Designing a nanobody against a ribonuclease P protein

The target is the ribonuclease P protein component from the Parcubacteria group, with this sequence: MISKNRRIPRELFKPLLESRKYFNSAHFSLRIAKAETPRLTISVSKKVSKKAVVRNKIRRRVYSAVHNLMPELSDNLFLLIAKAGSENIKGQDLKDELVELLKKV

The starting nanobody, numbered sequentially along its chain, is: QVQLQESGGGLVQAGGSLRLSCAASGSDFYDLFMGWYRQAPGKQREFVAISFNDINSDAGSVKGRFTISRDNAKNTVYLQMNSLEPEDTAVYYCNVNVGPDDYWGQGTQVTVSA

Modelled complex:
């Protein structure tokens, strides 16, 4: 689980919301904007699952998978958005997908 | 495909208020970047406000006067415009972004008279 200070704070969302830099993988999409330090947040909405416990499980899996990648990330804000079906990917398959997606930046 | 319908524009005196609505159909409303842009005559389209889930942001030029909100049950985003000034006169466009897909409404005219 990555620490709160490695996540995107609300006051930094404006450039991210205005950015049109978008990348895609099987279970996630990625939106980025320039920043001074790397920050990452995962968004999981009710279109993925109406059950909060499922959405929180996806968040925990993603943050665990990216924990050791944080030092290698470029100086950007990274907003990951889970797609329908993302509850079914975990472990090394999840990590491999996220590594490949983040390399596109 | 997403279809967007703006409403709520019109003519208002300076200091007045208007509420713009943008109803979206053809997609579910989660994980959509929904927002408002405006274009005054002879100027480029400029950002006004945007919403993503429960996170909102607005341009500094309208901060404190304009408020974006959304109703996911109605697939609708709103722009409450208070303390309107003649400089706010523009065509206001609803925008929805879904990754590579970028959708624009047809625009609604807002005219603020002195």
């Amino acid at each position: 689980m990555i620490s709160k200070n490695r996540r995107i704070p609300r006051e930094l969302f404006k450039p991210l919301l205005e950015s049109r830099k978008y990348f895609n993988s099987a279970h996630f999409s990625l939106r980025i904007a320039k920043a001074e330090t790397p920050r990452l947040t995962i968004s999981v909405s009710k279109k993925v699952s109406k059950k909060a416990v499922v959405r929180n499980k996806i968040r925990r899996r993603v943050y665990s998978a990216v924990h050791n990648l944080m030092p290698e990330l470029s100086d950007n804000l990274f907003l990951l958005i889970a797609k329908a079906g993302s509850e079914n990917i975990k472990g090394q398959d999840l990590k491999d997908e996220l590594v490949e997606l983040l390399k596109k930046v | 495909q997403v279809q967007l319908q703006e409403s709520g524009g019109g003519l208002v005196q300076a200091g007045g208020s208007l509420r713009l609505s943008c109803a979206a159909s053809g997609s579910d409303f989660y994980d959509l970047f929904m927002g408002w842009y405006r274009q005054a005559p002879g100027k480029q389209r400029e950002f006004v406000a945007i919403s993503f889930n429960d996170i909102n942001s607005d341009a500094g030029s309208v901060k404190g006067r304009f408020t974006i909100s959304r109703d996911n049950a109605k697939n609708t985003v709103y722009l409450q415009m208070n303390s309107l000034e003649p400089e706010d006169t523009a065509v206001y466009y609803c925008n929805v972004n879904v990754g590579p897909d970028d959708y624009w409404g047809q625009g609604t005219q807002v005219t603020v008279s002195a």

Every structure and binding outcome here is a computed prediction, not a measurement.

In the first trial, the binder gets two substitutions, phenylalanine 33 to isoleucine and aspartate 102 to tyrosine. It is predicted to stick to the target less well than the parent sequence, our best design so far. In the parent, Phe33 in CDR1 rests against the target's Leu17, Arg31, Leu79 and Ile81, while Asp102 in CDR3 forms a salt bridge with target Arg20. The variant has no reliable placement, and we cannot divide the blame. We keep neither change.

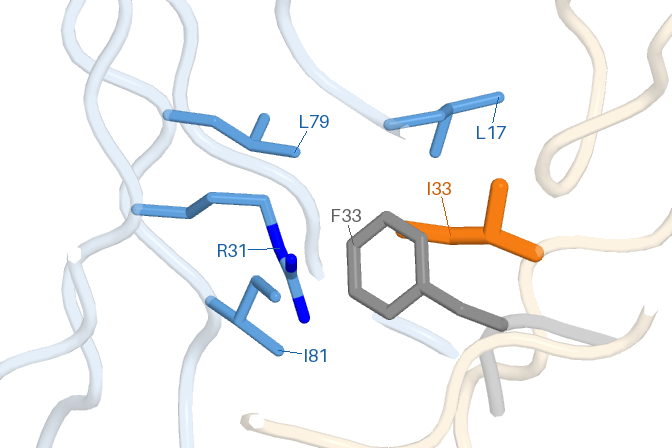
Phenylalanine 33 to isoleucine, with the old side chain in gray, the new one in orange, and target Leu17, Arg31, Leu79 and Ile81 in blue. Here and below, any dashes link polar atoms that lie close in one sampled model; only those that persist from model to model count as bonds in the text.

Next comes phenylalanine 33 to glutamate, alone. Predicted binding is far weaker, and the model cannot settle on a bound arrangement. An aromatic ring among the target's leucines and isoleucine has become a carboxylate, which is costly to take out of water. Presumably even the nearby target Arg31 cannot repay that cost. Phe33 stays.

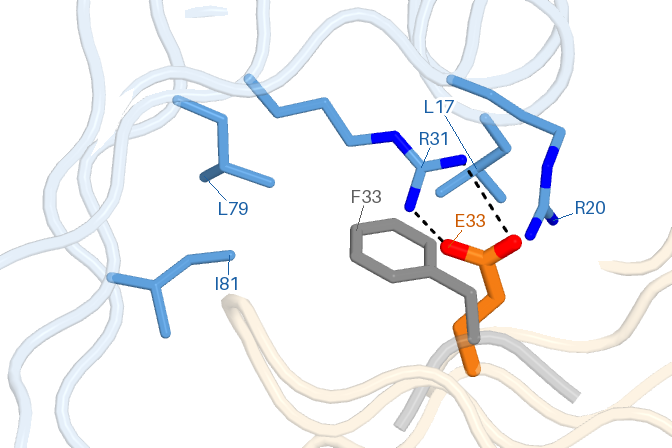
Phenylalanine 33 to glutamate, with target Leu17, Arg20, Arg31, Leu79 and Ile81.

Now we move to the binder's CDR2, with asparagine 56 to threonine. This substitution is likely neutral for binding. Asn56 only grazes target Arg10, whereas threonine hydrogen bonds to it, including through the backbone. Such bonds may simply replace ones made with water, leaving little net gain. The parent sequence is unchanged.

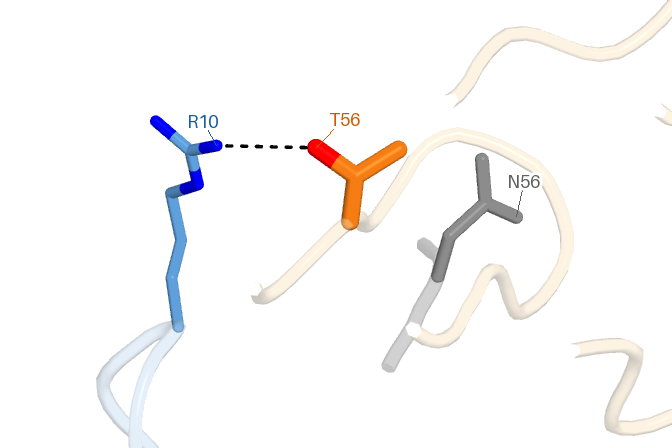
Asparagine 56 to threonine, beside target Arg10.

Given tyrosine 30 to serine together with aspartate 102 to serine, the variant is expected to fall short of the parent sequence in binding. The binder's Tyr30, in CDR1, lies along the target loop of Ser45, Lys46 and Lys47. Serine probably cannot cover that surface, and at 102 it has no charge to offer target Arg20. Either loss could matter, and the new complex is too uncertain to inspect. We drop both.

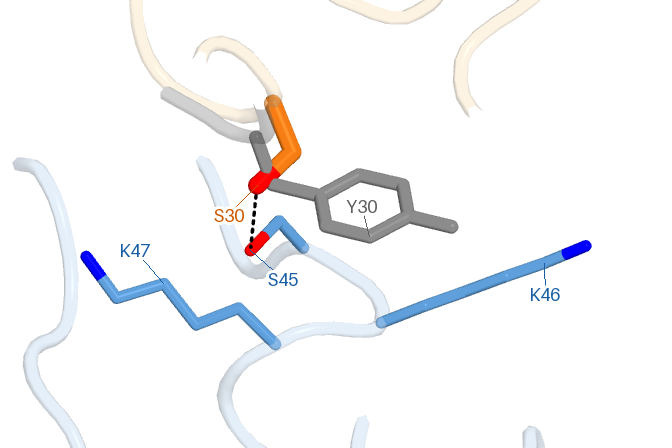
Tyrosine 30 to serine, with target Ser45, Lys46 and Lys47.

For phenylalanine 33 to valine with asparagine 97 to glycine, the model expects binding to fall. Valine has less reach than the ring that meets the target's patch around Leu17, and glycine removes the CDR3 side chain where Asn97 hydrogen bonds to target Arg31. Without a dependable structure for the variant, both remain possible causes. The parent sequence stands.

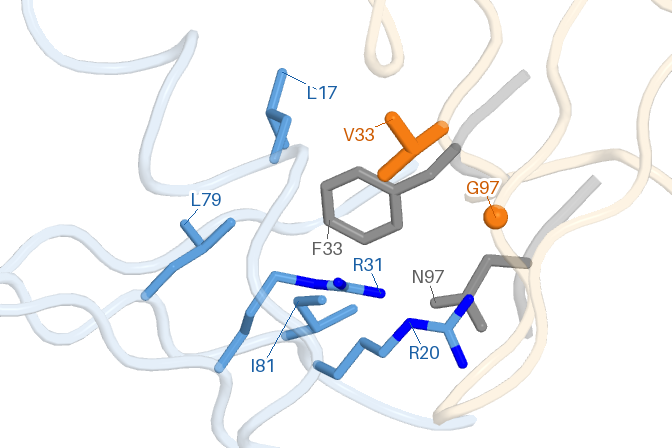
Phenylalanine 33 to valine and asparagine 97 to glycine, with target Leu17, Arg20, Arg31, Leu79 and Ile81.

The binder bearing asparagine 95 to aspartate and aspartate 102 to tryptophan is predicted to hold the target less well than the parent sequence. Both original CDR3 residues engage target Arg20, Asn95 by a hydrogen bond and Asp102 by a salt bridge. You might expect Asp95 to take over that bridge, but it makes no lasting contact. Trp102 leans on target Arg20 and Arg31, which apparently does not make up for the lost polar interactions. Neither is kept.

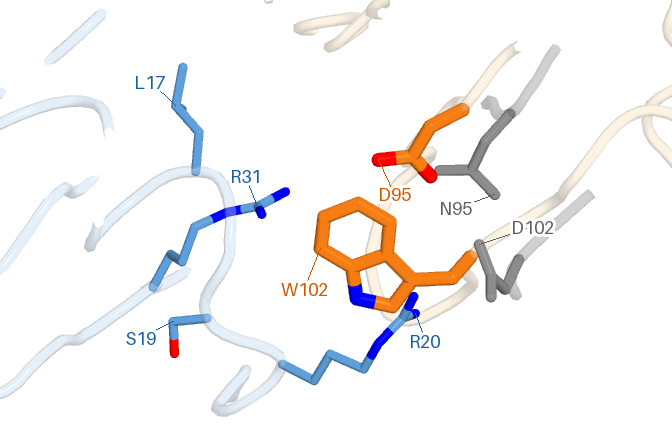
Aspartate 102 to tryptophan and asparagine 95 to aspartate, with target Leu17, Ser19, Arg20 and Arg31.

After tyrosine 30 to arginine and alanine 59 to isoleucine, computed binding is much weaker. Arginine brings a positive charge to where the tyrosine meets target Lys46 and Lys47, so repulsion is plausible. But Ala59 in CDR2 just brushes target Lys14, and a larger residue there might crowd it. The model finds no convincing complex to help us decide, and we discard the pair.

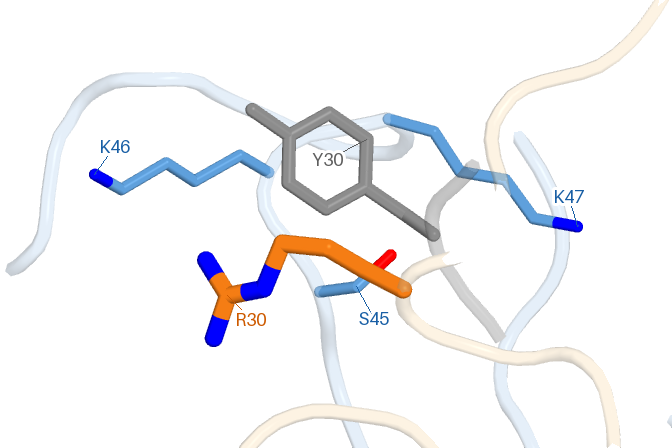
Tyrosine 30 to arginine, with the variant laid onto the earlier design's pose beside target Ser45, Lys46 and Lys47.

The next trial combines phenylalanine 52 to tyrosine, asparagine 53 to aspartate and aspartate 102 to arginine. Together they are likely neutral for binding. In CDR2, the ring at 52 keeps target Ser43 and Leu79 and trades Ile81 for Phe13, while residue 53 loses its hydrogen bond to Ser43. Residue 102 gives up its bridge to target Arg20 and rests against Glu18.

Elsewhere, binder Asp28 and Asp31 gain salt bridges to target Lys47 and Arg31 respectively, and binder Asn97 loses its bond to Arg31. Gains and losses seem to cancel, and we stay with the parent sequence.

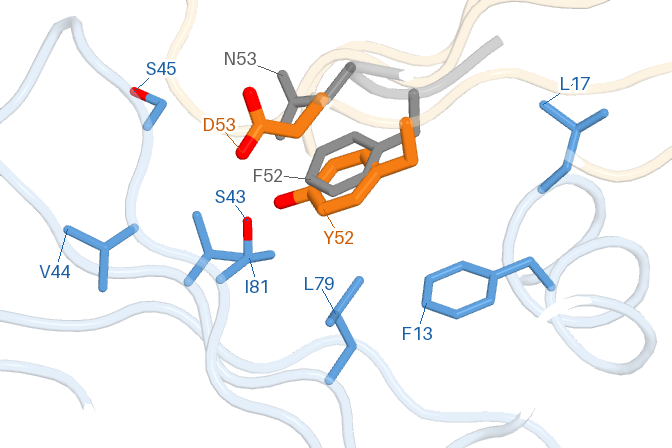
Phenylalanine 52 to tyrosine and asparagine 53 to aspartate, with target residues including Phe13, Ser43, Leu79 and Ile81.

With asparagine 56 to aspartate, the variant is expected to equal the parent sequence in binding. An acid near target Arg10 sounds attractive, but the aspartate only skims it, as the asparagine does. No salt bridge forms, which may be why so little changes. We do not carry it forward.

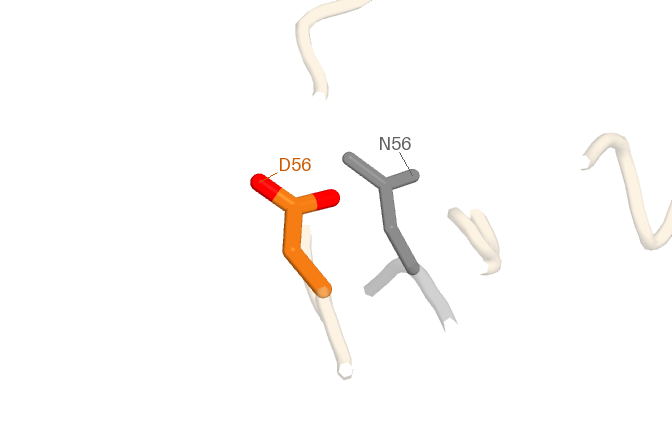
Asparagine 56 to aspartate, with no target residue close enough to be drawn.

For phenylalanine 52 to tyrosine, asparagine 95 to isoleucine and asparagine 97 to valine, the model expects binding to rise. Tyr52 sits against target Phe13, Ser43 and Leu79, and now hydrogen bonds to Ser43 as well. In CDR3, the asparagines' bonds to target Arg20 and Arg31 disappear. Instead, Val97 presses on target Leu17, and Ile95 touches it lightly. The binder's framework Tyr37 also gains a hydrogen bond to target Glu18, and the backbone of binder Gly99 gains one to target Arg31.

Surrounding a leucine with nonpolar side chains may be worth more than the old polar bonds, although we cannot credit any single substitution. All three enter the parent sequence.

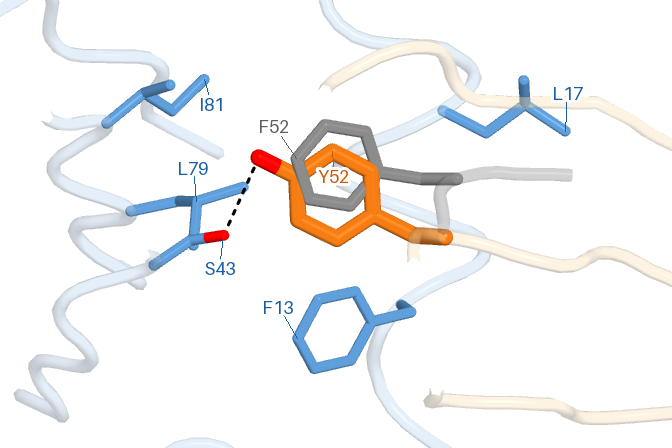
Phenylalanine 52 to tyrosine, with target Phe13, Leu17, Ser43, Leu79 and Ile81.

The binder bearing phenylalanine 33 to leucine and proline 100 to tyrosine is predicted to stick far less well than this parent sequence. By now Phe33 nestles among target Phe13, Leu16, Leu17, Arg31 and Leu79, and Pro100 lies against target Tyr22. Leucine may not fill the ring's space, and losing proline may loosen CDR3. The variant cannot be placed with confidence, so these are only inferences. Both original residues stay.

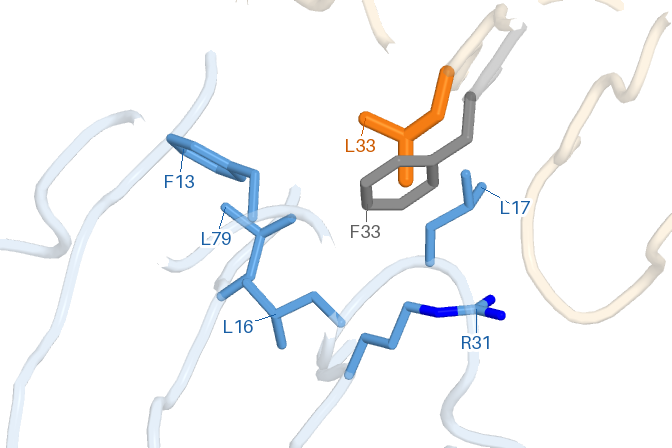
Phenylalanine 33 to leucine, with target Phe13, Leu16, Leu17, Arg31 and Leu79.

Now take asparagine 56 to threonine with aspartate 102 to arginine. Predicted binding is stronger. In this parent, Asp102 no longer has a steady partner. Arginine reaches the target backbone at Leu17, Glu18 and Ser19, hydrogen bonds there, and lies against Glu18 and Arg20, despite the like charges of target Arg20 and Arg31 nearby. Binder Ile95 also settles onto Leu17, while residue 56 still only grazes target Arg10.

That stretch of target backbone ends a helix, where free carbonyls often welcome a positive hydrogen bond donor. The contacts therefore point to Arg102, but it is never tested alone, and it appeared earlier in a neutral combination, so context probably matters. Both substitutions join the parent sequence.

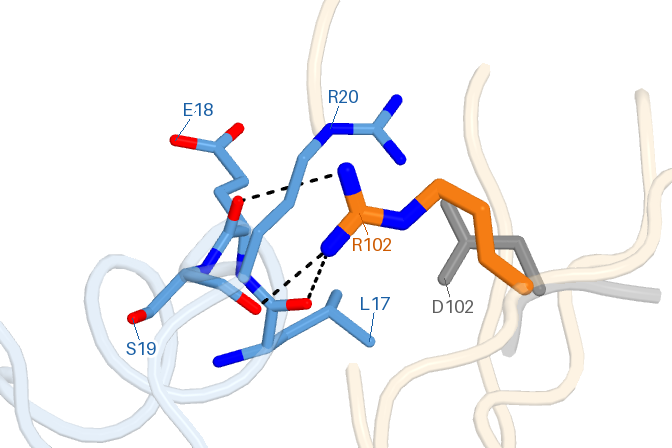
Aspartate 102 to arginine, with target Leu17, Glu18, Ser19 and Arg20.

Isoleucine 55 to leucine, paired with arginine 102 to isoleucine, is likely very detrimental to binding. Ile55 in CDR2 fits against target Arg10 and Phe13, yet leucine, the same size but differently branched, makes no stable contact. Ile102 has no side-chain donor for the target backbone and merely brushes Leu17. Losing both footholds could explain the large drop, and we keep the parent sequence.

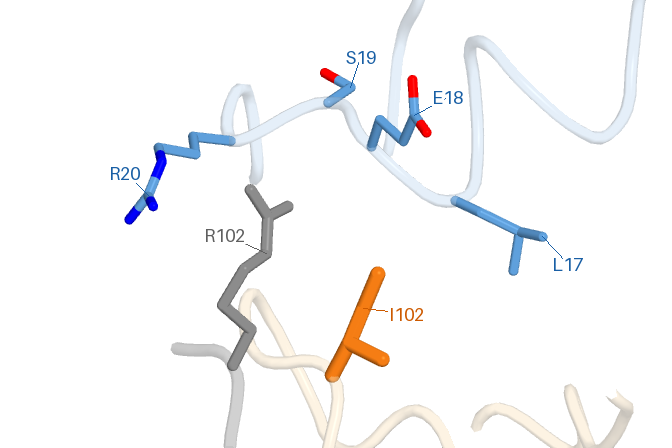
Arginine 102 to isoleucine, with target Leu17, Glu18, Ser19 and Arg20.

Given tyrosine 30 to serine, this time alone, the variant is expected to bind less well than the parent sequence. The tyrosine rests on target Lys47, and serine finds no consistent partner. The effects spread: binder Asp31 loses target Ile81, and binder Phe33 and Arg102 lose contacts with target Leu17. Binder Ser57 gains packing against target Phe13, and binder Asp58 a salt bridge to target Arg10, apparently without compensating. The ring may help seat the whole binder, and it stays.

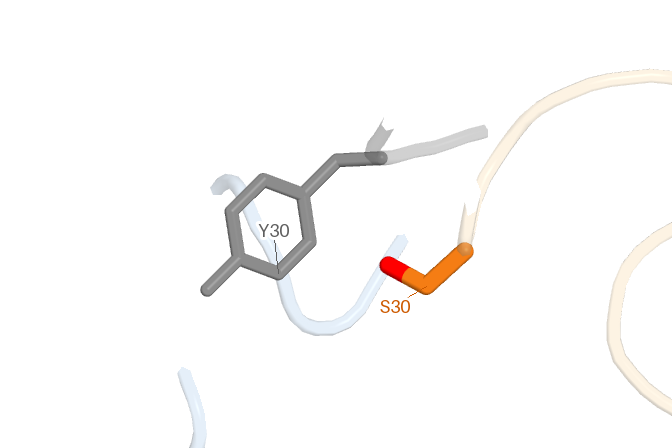
Tyrosine 30 to serine, with the old binder laid onto the new pose and no target residue near enough to draw.

For glycine 99 to tryptophan, the model expects binding to fall sharply. Gly99 in CDR3 bonds to target Arg31 through its backbone. Glycine allows close approaches and unusual turns, and a bulky indole may prevent either, though we have no trustworthy structure of the variant to check. We keep the glycine.

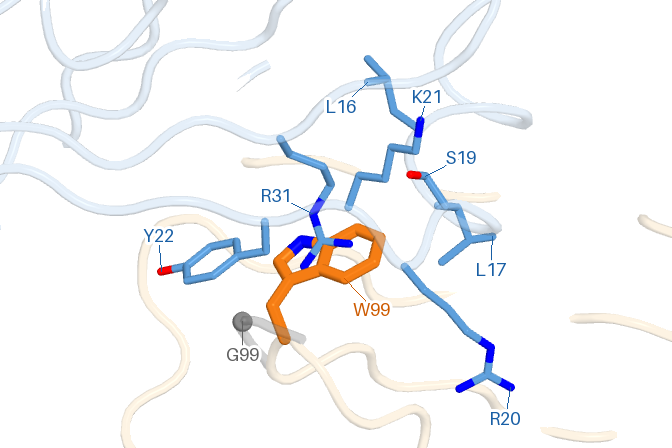
Glycine 99 to tryptophan, with the variant laid onto the earlier design's pose among target residues including Leu17, Arg20, Tyr22 and Arg31.

The binder with valine 97 to alanine is predicted to grip the target less well than the parent sequence. Valine sits against target Leu17, whereas alanine scarcely reaches Leu17 or Arg31. The binder's Phe47 also loses Leu17, and its Tyr52 loses target Ile81, although its Tyr30 picks up target Val48, Lys83 and Ala84. This isolated change suggests that nonpolar bulk at 97 matters, and the valine remains.

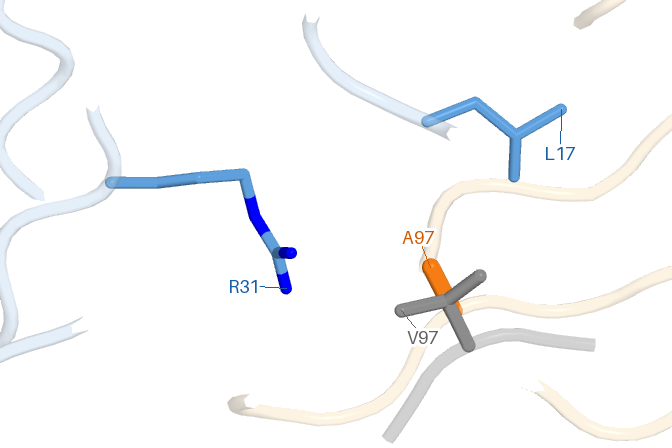
Valine 97 to alanine, with target Leu17 and Arg31.

One position along CDR3, we have valine 98 to aspartate. Modelled binding is stronger. Valine makes only a glancing contact with target Arg31, aspartate makes no steady contact at all, and binder Tyr52 loses its packing against target Ile81. So the contacts do not explain the gain. Longer-range attraction to this positively charged surface, or an effect on the loop's shape, is possible. We keep the substitution.

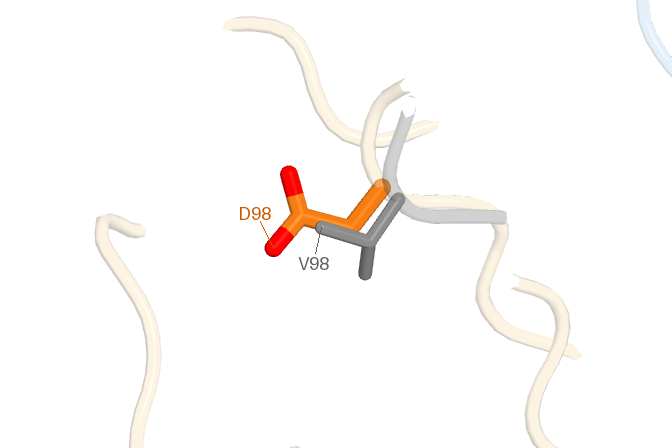
Valine 98 to aspartate, with no target residue close enough to appear.

That gives us the best design overall, predicted to bind far better than the start, with a confidently modelled interface. It carries Tyr52, Thr56, Ile95, Val97, Asp98 and Arg102, and its sequence is: QVQLQESGGGLVQAGGSLRLSCAASGSDFYDLFMGWYRQAPGKQREFVAISYNDITSDAGSVKGRFTISRDNAKNTVYLQMNSLEPEDTAVYYCIVVDGPDRYWGQGTQVTVSA

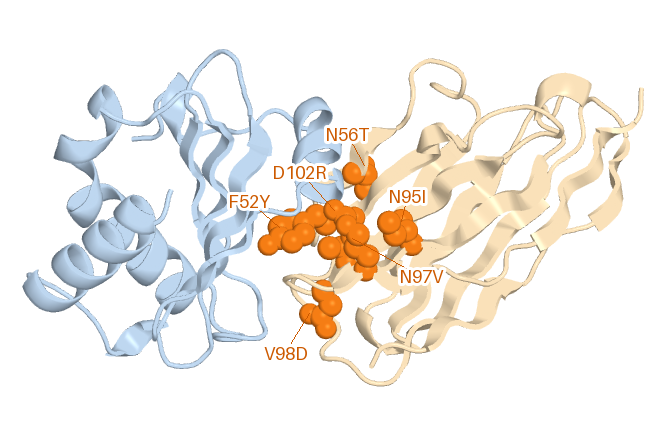
The whole final complex, with the target in pale blue, the binder in pale orange, and side chains that differ from the start as orange spheres.

So what does this target want from a binder? The predictions favor nonpolar cover for its patch around Phe13, Leu17 and Leu79. The binder supplies aromatic rings at 33 and 52 and a valine at 97, supported by Tyr37, Phe47, Ile50, Ile55 and Ile95. At the target's Ser45 to Lys47 loop, the favored design places a tyrosine at 30, with aspartates at 28 and 31 pairing with Lys47. Its Tyr52 and Asn53 hydrogen bond to target Ser43.

In CDR3, the predictions favor aspartate at 98 and glycine at 99. Alongside nonpolar residues at 95 and 97, they also appear to favor an arginine at 102 that can reach the target backbone.

They argue against an acid at 33, a small residue at 30 or 97, and bulk at 99. Aliphatic replacements at 33, arginine at 30 and leucine at 55 also deserve caution, though each appears only alongside another substitution.